A surface built largely from proline, alanine, methionine and phenylalanine offers few side-chain hydrogen bonds, so a binder has to recognize it mostly by shape while accommodating the charges around its rim. That was the problem posed by this site on a PAS domain-containing protein from Rhodopseudomonas, approached here with a nanobody. All structures and binding changes were computed, and none was measured at the bench.

Target sequence: MFANPSSVEVVRHVPHRWLISQWARGGRIPDPAMVPFAFEPASLDMSRSIVTRVVGLAEPRRYQILHYGSLLSAATGLEPRGLHLDEFLSPAARDHMLAQYELCRRSRKPVYSISSVSDAHDVPVDYEKLLLPFTNAGGEVHCIFTTSLLISTEGRFERDGIFANGDFPAPRSAVVYTINVARQNLVPSSVAV

Starting nanobody: DVQLQESGGGSVQAGGSLTLSCTASGLTSRPDVMGWYRQAPGKERELIATIARSGGTLYKDSVQGRFIITRDNTGDNTKSTVTLQMNRLKPEDTAVYYCNTNIFGTGEQTWGQGTRVTVSS

The predicted pose of the binder on its target:
Amino acid sequence: MFANPSSVEVVRHVPHRWLISQWARGGRIPDPAMVPFAFEPASLDMSRSIVTRVVGLAEPRRYQILHYGSLLSAATGLEPRGLHLDEFLSPAARDHMLAQYELCRRSRKPVYSISSVSDAHDVPVDYEKLLLPFTNAGGEVHCIFTTSLLISTEGRFERDGIFANGDFPAPRSAVVYTINVARQNLVPSSVAV
Amino acid sequence: DVQLQESGGGSVQAGGSLTLSCTASGLTSRPDVMGWYRQAPGKERELIATIARSGGTLYKDSVQGRFIITRDNTGDNTKSTVTLQMNRLKPEDTAVYYCNTNIFGTGEQTWGQGTRVTVSS
Repeated sequence: MFANPSSVEVVRHVPHRWLISQWARGGRIPDPAMVPFAFEPASLDMSRSIVTRVVGLAEPRRYQILHYGSLLSAATGLEPRGLHLDEFLSPAARDHMLAQYELCRRSRKPVYSISSVSDAHDVPVDYEKLLLPFTNAGGEVHCIFTTSLLISTEGRFERDGIFANGDFPAPRSAVVYTINVARQNLVPSSVAV
Repeated sequence: DVQLQESGGGSVQAGGSLTLSCTASGLTSRPDVMGWYRQAPGKERELIATIARSGGTLYKDSVQGRFIITRDNTGDNTKSTVTLQMNRLKPEDTAVYYCNTNIFGTGEQTWGQGTRVTVSS
């Protein structure tokens, strides 16, 4: 996966910048079910979000879906909770998605991307995606929070069947960034974890 | 219908202790996370402590070491109980305390009606 190191300023959607800032303050999460509690409730839209658990020790890792947002289910027609990411995506879309997850896990940094795809009706759709890695007590990334926003439909994610068979097509183009965030510049009052 | 019943609020002098309890009933399964929030007059509601079904806990920094959240993982799946033991209370802990449950798969939350805690100097 080829990625550009960058600052938070490349993130177009301001609420995603707020999520990055809050992630930087939270540090560790002892249980993946607690990921939503790392964020201010008003900042978080779980309907557009995915939470995965990192599974196994083999390279590349597998990512089991613990949460799949209701807007994503509406758009894809799928309820993939309990499945791994590699179990329901087409090979090309899977490889692109897993490369971002692997980059996020290995770098321990937020990963931000802007992608262009065709929908089920050959309409160009741009979307942004933010991946936030969470560590356990041992400092290992054990879950990844992902949130997405459709850009070319002006942020509307409610169109049922935009992505036929619940499969995101492989992107025609994508720009991928790792986001440099200095945690000491965002030092929280000692967060209880 | 899931219903939350908080208890244990009241008045106490600074340095004192209180124990809050919350029972969630009407559940089809145990909540993934239960927690306590508080809201002081004129302030926004803030998360102070959470506990996952697995036992993992998160605390707001200002209560770390003074407050202890625990969860009953025994008994009937249709009810869940969470307790907040509040020690070395300070006047700034004065607030209405709210219990919350979260079902991770759906993201649905349920809130209690709140219980008032007053800490006098």

Residues are numbered sequentially along each chain, not by an antibody scheme. In the starting model, the binder's Val33 lay against the target's helical Ala33, Met34 and Phe37. CDR2 covered target Pro30, Asp31 and Met34, while Phe104 in CDR3 reached across to the strand residues Val51, Leu66 and His67. Each design was made from the best design so far and compared with it.

## Design 1: Ser54Ala

After Ser54Ala in CDR2, the binder was predicted to bind more loosely. The serine had hydrogen-bonded to target Asp31, and without its hydroxyl the binder could not be placed reliably. That polar contact probably helped position the loop. The starting design was kept.

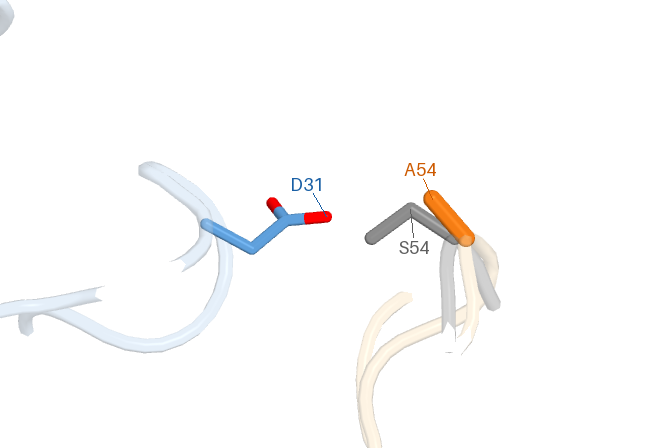
Ser54Ala near target Asp31, overlaid on the earlier pose, with the old side chain gray, the new one orange and target residues blue. These views use one predicted model apiece and draw its polar contacts as dashes; a bond that most other predictions lack is treated as absent in the text.

## Design 2: Val33Ala

With Val33Ala introduced in CDR1, predicted affinity rose sharply. Alanine kept the valine's contacts with target Ala33 and Phe37 but gave up Met34. Elsewhere on the binder, Thr50 picked up Met34 as Ala52 lost it, Tyr37 gained packing against target Phe37, and Asn102 formed a hydrogen bond to the backbone of target Ala33. The smaller side chain seems to have let the surrounding surface settle onto the helix. This became the best design so far.

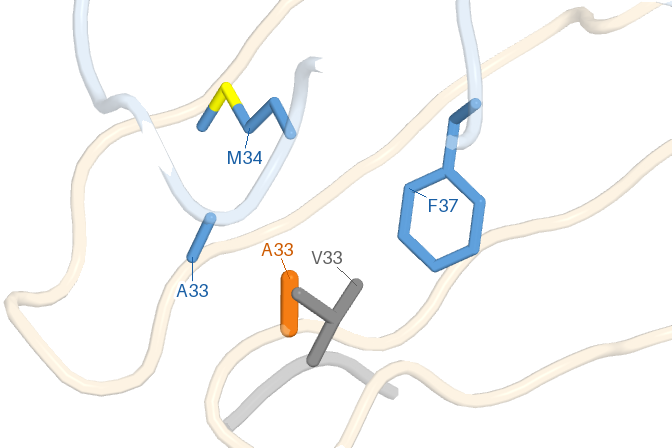
Val33Ala beside target Ala33, Met34 and Phe37.

## Design 3: Ala33Val, Gly105Asp and Gln109Glu

Ala33Val, with Gly105Asp and Gln109Glu in CDR3, brought a steep decline in predicted affinity, and no dependable pose emerged. The backbone of binder Gly105 had hydrogen-bonded to target His67, while Gln109 had only grazed target Pro41, Leu44 and Met46. Restoring the valine reversed the previous gain and may have been enough, so little could be concluded about the added carboxylates.

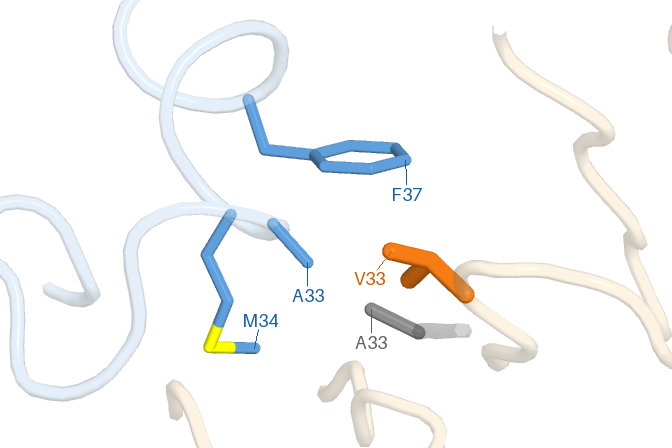
Ala33Val with target Ala33, Met34 and Phe37.

## Design 4: Asn102Arg

Asn102Arg in CDR3 severely compromised predicted affinity. Besides its hydrogen bond to target Ala33, the asparagine had rested on Pro36 and Phe37. The arginine variant had no settled binding mode, plausibly because a charge is costly to bury against such nonpolar neighbours.

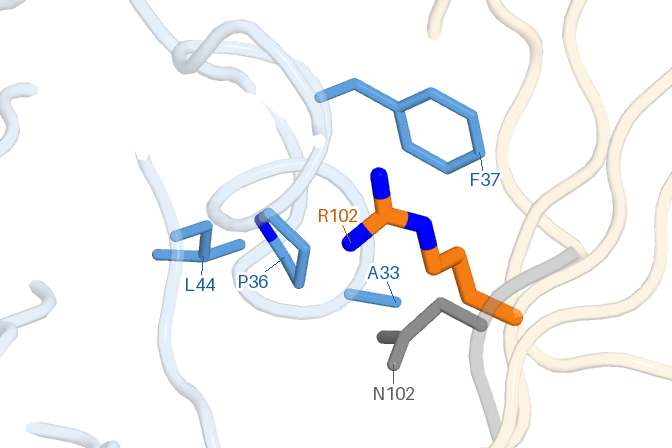
Asn102Arg among target Ala33, Pro36, Phe37 and Leu44.

## Design 5: Gly35Arg, Thr101Gly and Asn102Glu

Following Gly35Arg in CDR1 and Thr101Gly and Asn102Glu in CDR3, the modelled complex showed greatly impaired binding and an uncertain arrangement. All three original residues had bordered target Phe37, though Gly35 and Thr101 only brushed it. Charges crowded near that ring could have been responsible, as could a loosened CDR3 base; the effects were not separable.

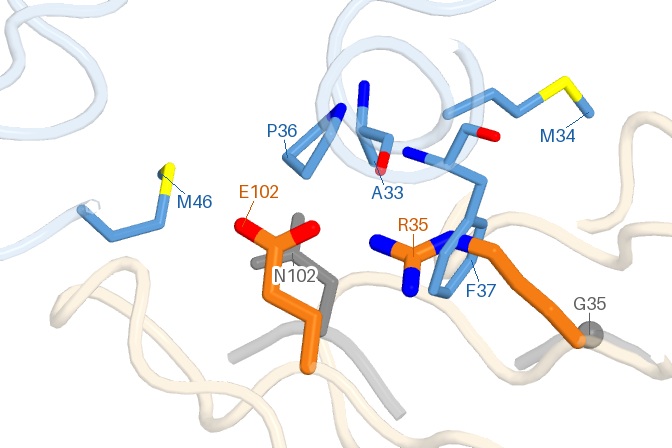
Asn102Glu and Gly35Arg overlaid on the earlier pose, near target Ala33, Met34, Pro36, Phe37 and Met46.

## Design 6: Gly56Ile

After Gly56Ile in CDR2, the binder was expected to bind far more loosely. The glycine had made only glancing contact with target Met34, yet the variant could not be docked convincingly. So slight a contact did not explain the loss; the loop may have been unable to accommodate a β-branched residue.

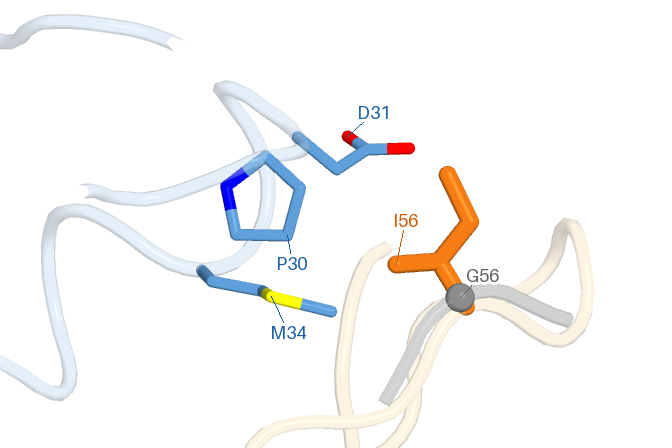
Gly56Ile overlaid on the earlier pose, near target Pro30, Asp31 and Met34.

## Design 7: Gly56Val

With Gly56Val introduced, predicted affinity fell steeply, and the pose was again unresolved. Valine is shorter than isoleucine but shares its branch next to the backbone. That pointed to branching or nonpolar character, more than length, as the difficulty beside target Met34.

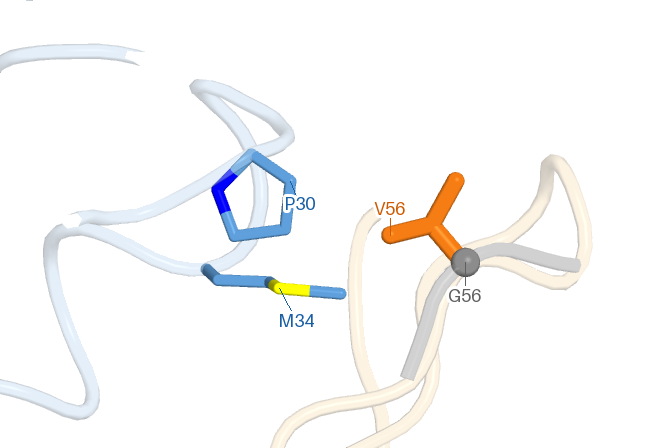
Gly56Val overlaid on the earlier pose, beside target Pro30 and Met34.

## Design 8: Phe104Asn

Phe104Asn in CDR3 marked a large predicted decline from the best design so far. The ring had bridged Pro32 and Ala33 on the target's helix and Val51, Leu66 and His67 on its strands. A small polar amide would be a poor filler for that mostly hydrophobic space, and no credible pose was found.

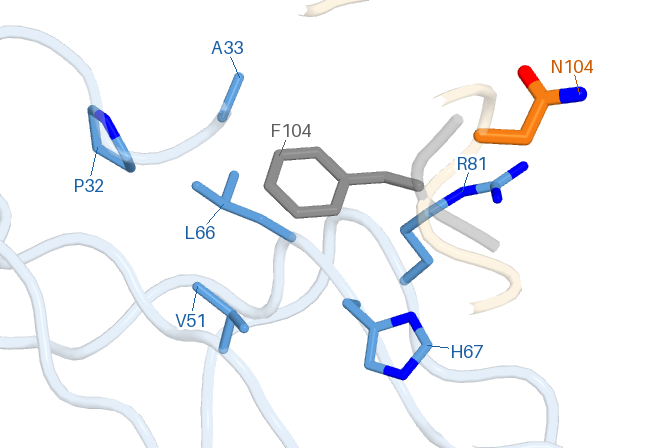
Phe104Asn with target Pro32, Ala33, Val51, Leu66, His67 and Arg81.

## Design 9: Phe104Leu

Predicted affinity was badly compromised by Phe104Leu. Leucine preserved the hydrophobic character, but the binder's placement still became uncertain. Spanning the target's helix and strands apparently took the reach or flat face of the aromatic ring.

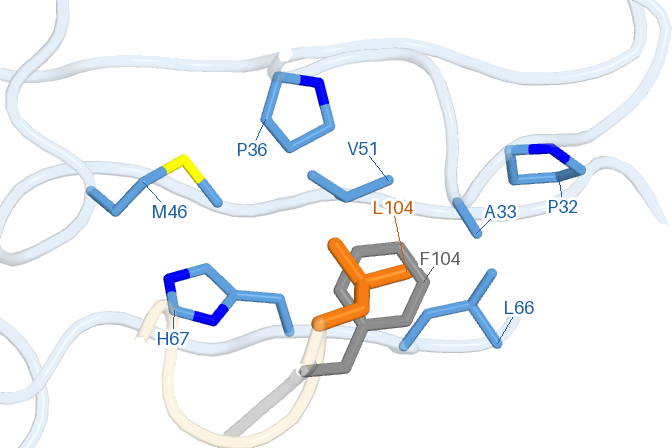
Phe104Leu among target Pro32, Ala33, Pro36, Met46, Val51, Leu66 and His67.

## Design 10: Phe104Ile, Gly105Pro and Gly107Arg

Following Phe104Ile, Gly105Pro and Gly107Arg, all in CDR3, predicted binding was much impaired, with no trustworthy pose. The ring was gone again, proline constrained a backbone that had hydrogen-bonded to target His67, and arginine replaced a glycine skimming target Met46. Losing the ring might have sufficed, but no single mutation could be blamed.

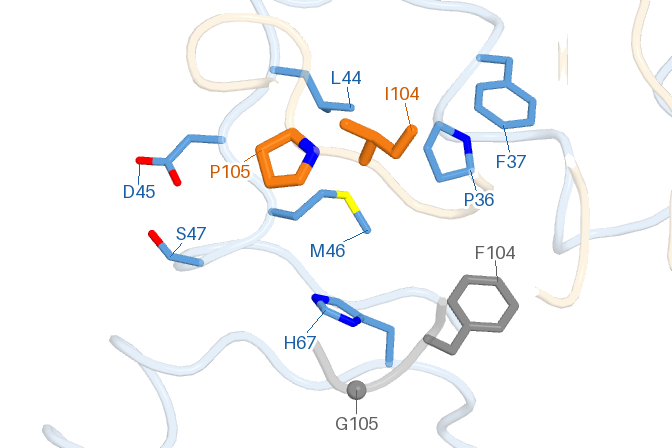
Phe104Ile and Gly105Pro overlaid on the earlier pose, near target Pro36, Phe37, Met46 and His67.

## Design 11: Gly35Asn

After Gly35Asn, the binder was predicted to bind much more weakly and could not be positioned with any certainty. Gly35 had lain just within reach of target Phe37. Together with the earlier design carrying arginine here, this suggested that the glycine mattered for the room it left the target's ring.

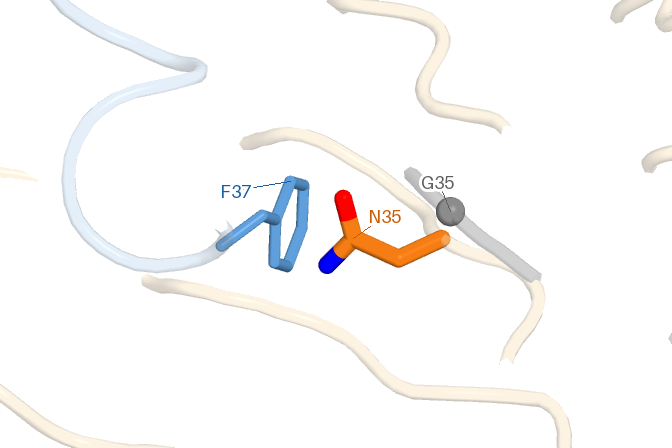
Gly35Asn overlaid on the earlier pose, next to target Phe37.

## Design 12: Gly105His

With Gly105His introduced, computed affinity dropped heavily. The glycine's backbone had been hydrogen-bonded to target His67, whereas the variant gave no well-defined complex. A bulky imidazole may have fitted poorly near target His67 and Arg81, with no negative charge to complement the arginine.

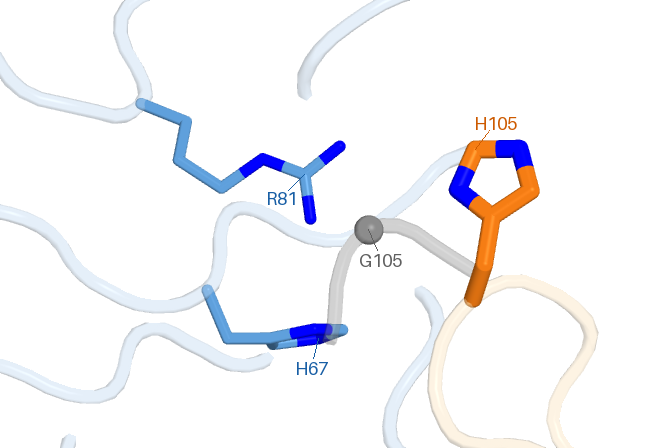
Gly105His near target His67 and Arg81.

## Design 13: Gly56Asp

Gly56Asp gave a predicted improvement over the best design so far. Where glycine had grazed target Met34, aspartate packed against Pro30, although this brought it close to the like charge of target Asp31. Aspartate tolerates turn conformations that valine and isoleucine disfavor, which could account for all three results here. The new packing presumably outweighed any repulsion, and the mutation was carried forward.

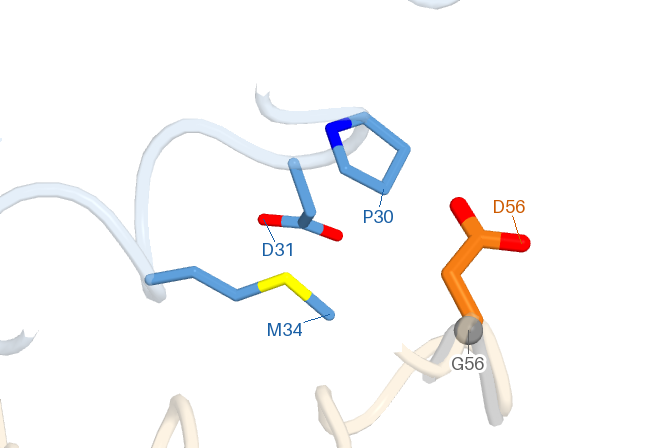
Gly56Asp beside target Pro30, Asp31 and Met34.

## Design 14: Asn102Phe, Gly105Asp and Gln109Arg

Predicted affinity improved with Asn102Phe, Gly105Asp and Gln109Arg together. Phe102 gave up the hydrogen bond to target Ala33 but extended the packing on Pro36 and Phe37 to Met46, suggesting that charge, more than bulk, had hurt arginine there. Asp105 formed a salt bridge with target Arg81, and the backbone hydrogen bond to His67 now came from binder Phe104. Arg109, replacing a glutamine that hardly reached the target, lay along Pro36 and Phe37 and hydrogen-bonded to the Pro36 backbone. Binder Thr50 lost its contact with Met34.

The gain could not be apportioned, but Asp105, present in the much weaker third design, was evidently acceptable in this company. All three mutations were kept.

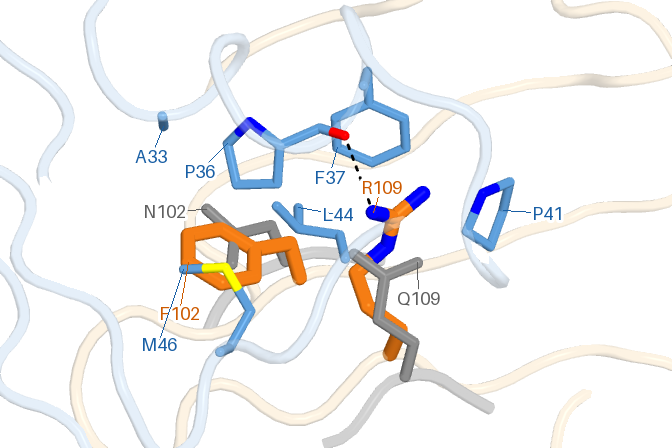
Asn102Phe and Gln109Arg against target Ala33, Pro36, Phe37, Pro41, Leu44 and Met46.

## Design 15: Arg109Val

Following Arg109Val, the complex showed impaired binding in the model. Valine scarcely reached target Pro36 and Phe37 and could not make the arginine's hydrogen bond. Binder Tyr37 gained a hydrogen bond to the backbone of target Phe37, while Thr50 and Phe102 picked up target Met34 and Ala33, respectively, but these did not compensate. Arginine's length and polar tip appeared to contribute, and it stayed.

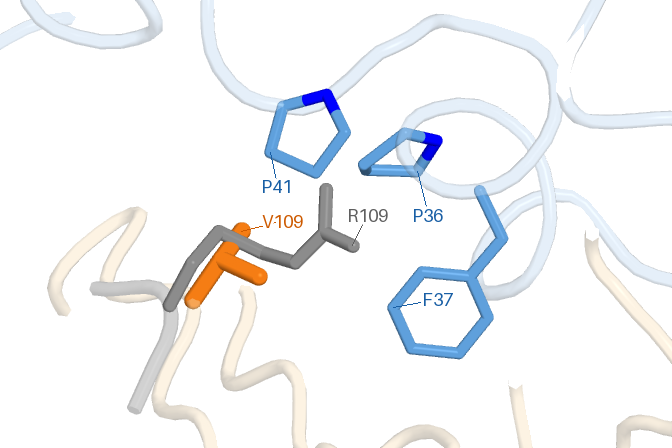
Arg109Val near target Pro36, Phe37 and Pro41.

## Design 16: Thr106Leu

After Thr106Leu in CDR3, the binder was expected to bind less tightly. Threonine had lightly touched target His67, and leucine made no persistent contact. The contacts hardly explained the decline, though an exposed leucine may have unsettled the loop. Threonine was retained.

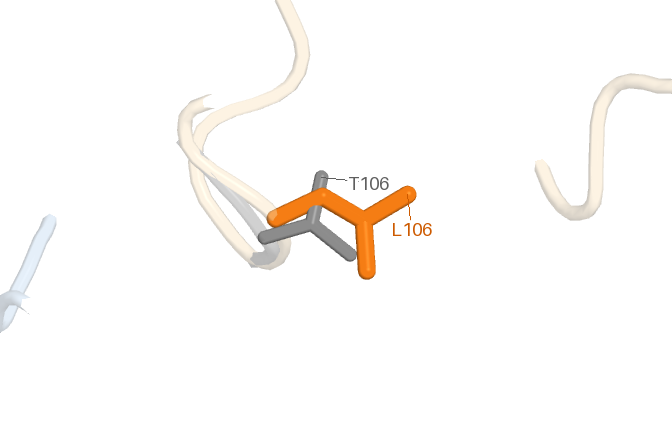
Thr106Leu, with no target residue close enough to be drawn.

## Design 17: Leu58Tyr

With Leu58Tyr introduced in CDR2, predicted affinity fell. Leucine had nestled against target Ile29, Pro30 and Met34, whereas tyrosine kept only a marginal contact with Met34. The longer, rigid side chain probably could not follow the contour of this patch.

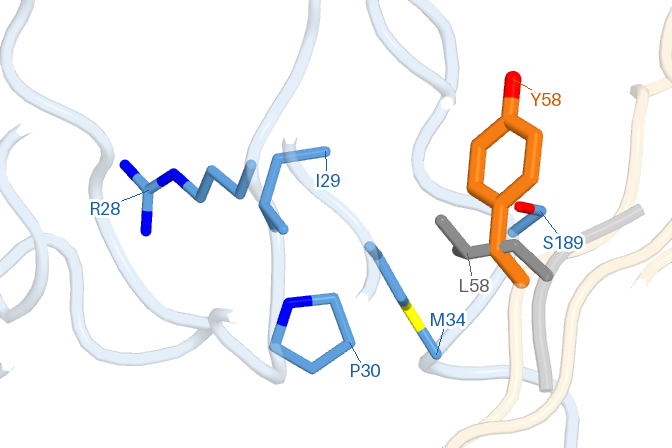
Leu58Tyr near target Arg28, Ile29, Pro30, Met34 and Ser189.

## What the predictions favor

Design 14 was the best overall, carrying Val33Ala, Gly56Asp, Asn102Phe, Gly105Asp and Gln109Arg. Its interface was confidently modelled, and its predicted binding was far better than that of the starting nanobody.

Final nanobody: DVQLQESGGGSVQAGGSLTLSCTASGLTSRPDAMGWYRQAPGKERELIATIARSGDTLYKDSVQGRFIITRDNTGDNTKSTVTLQMNRLKPEDTAVYYCNTFIFDTGERTWGQGTRVTVSS

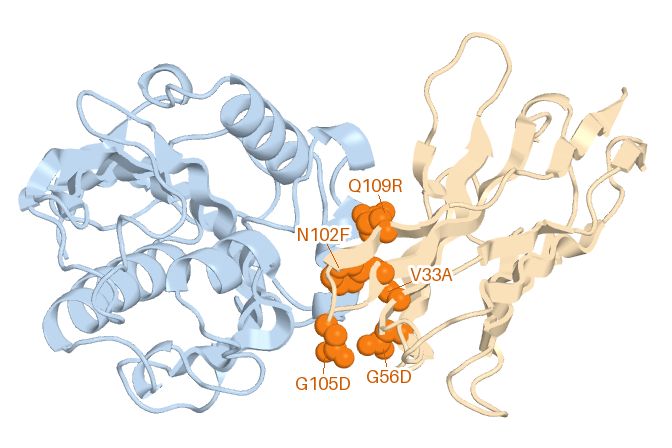
The final complex, with the target pale blue, the binder pale orange and the side chains that differ from the start as orange spheres.

The predictions favored a close, largely nonpolar enclosure of target Pro36 and Phe37. On the binder, that meant small residues at 33 and 35, surrounded by Tyr37, Leu47, Thr50 and Phe102, with the long side chain of Arg109 reaching the target backbone. Phenylalanine at 104 was preferred for bridging helix and strands, and leucine at 58 for the patch formed by target Ile29, Pro30 and Met34. At the rim, the models favored binder Ser54 paired with target Asp31, Asp56 against Pro30, and Asp105 facing Arg81, though the last was never tested alone.

They disfavored added bulk at binder positions 33 and 35, charge at 102, β-branching at 56, smaller replacements at 104 or 109, histidine at 105, leucine at 106 and tyrosine at 58. At this site, a side chain's fit appeared to matter more than its hydrophobicity alone.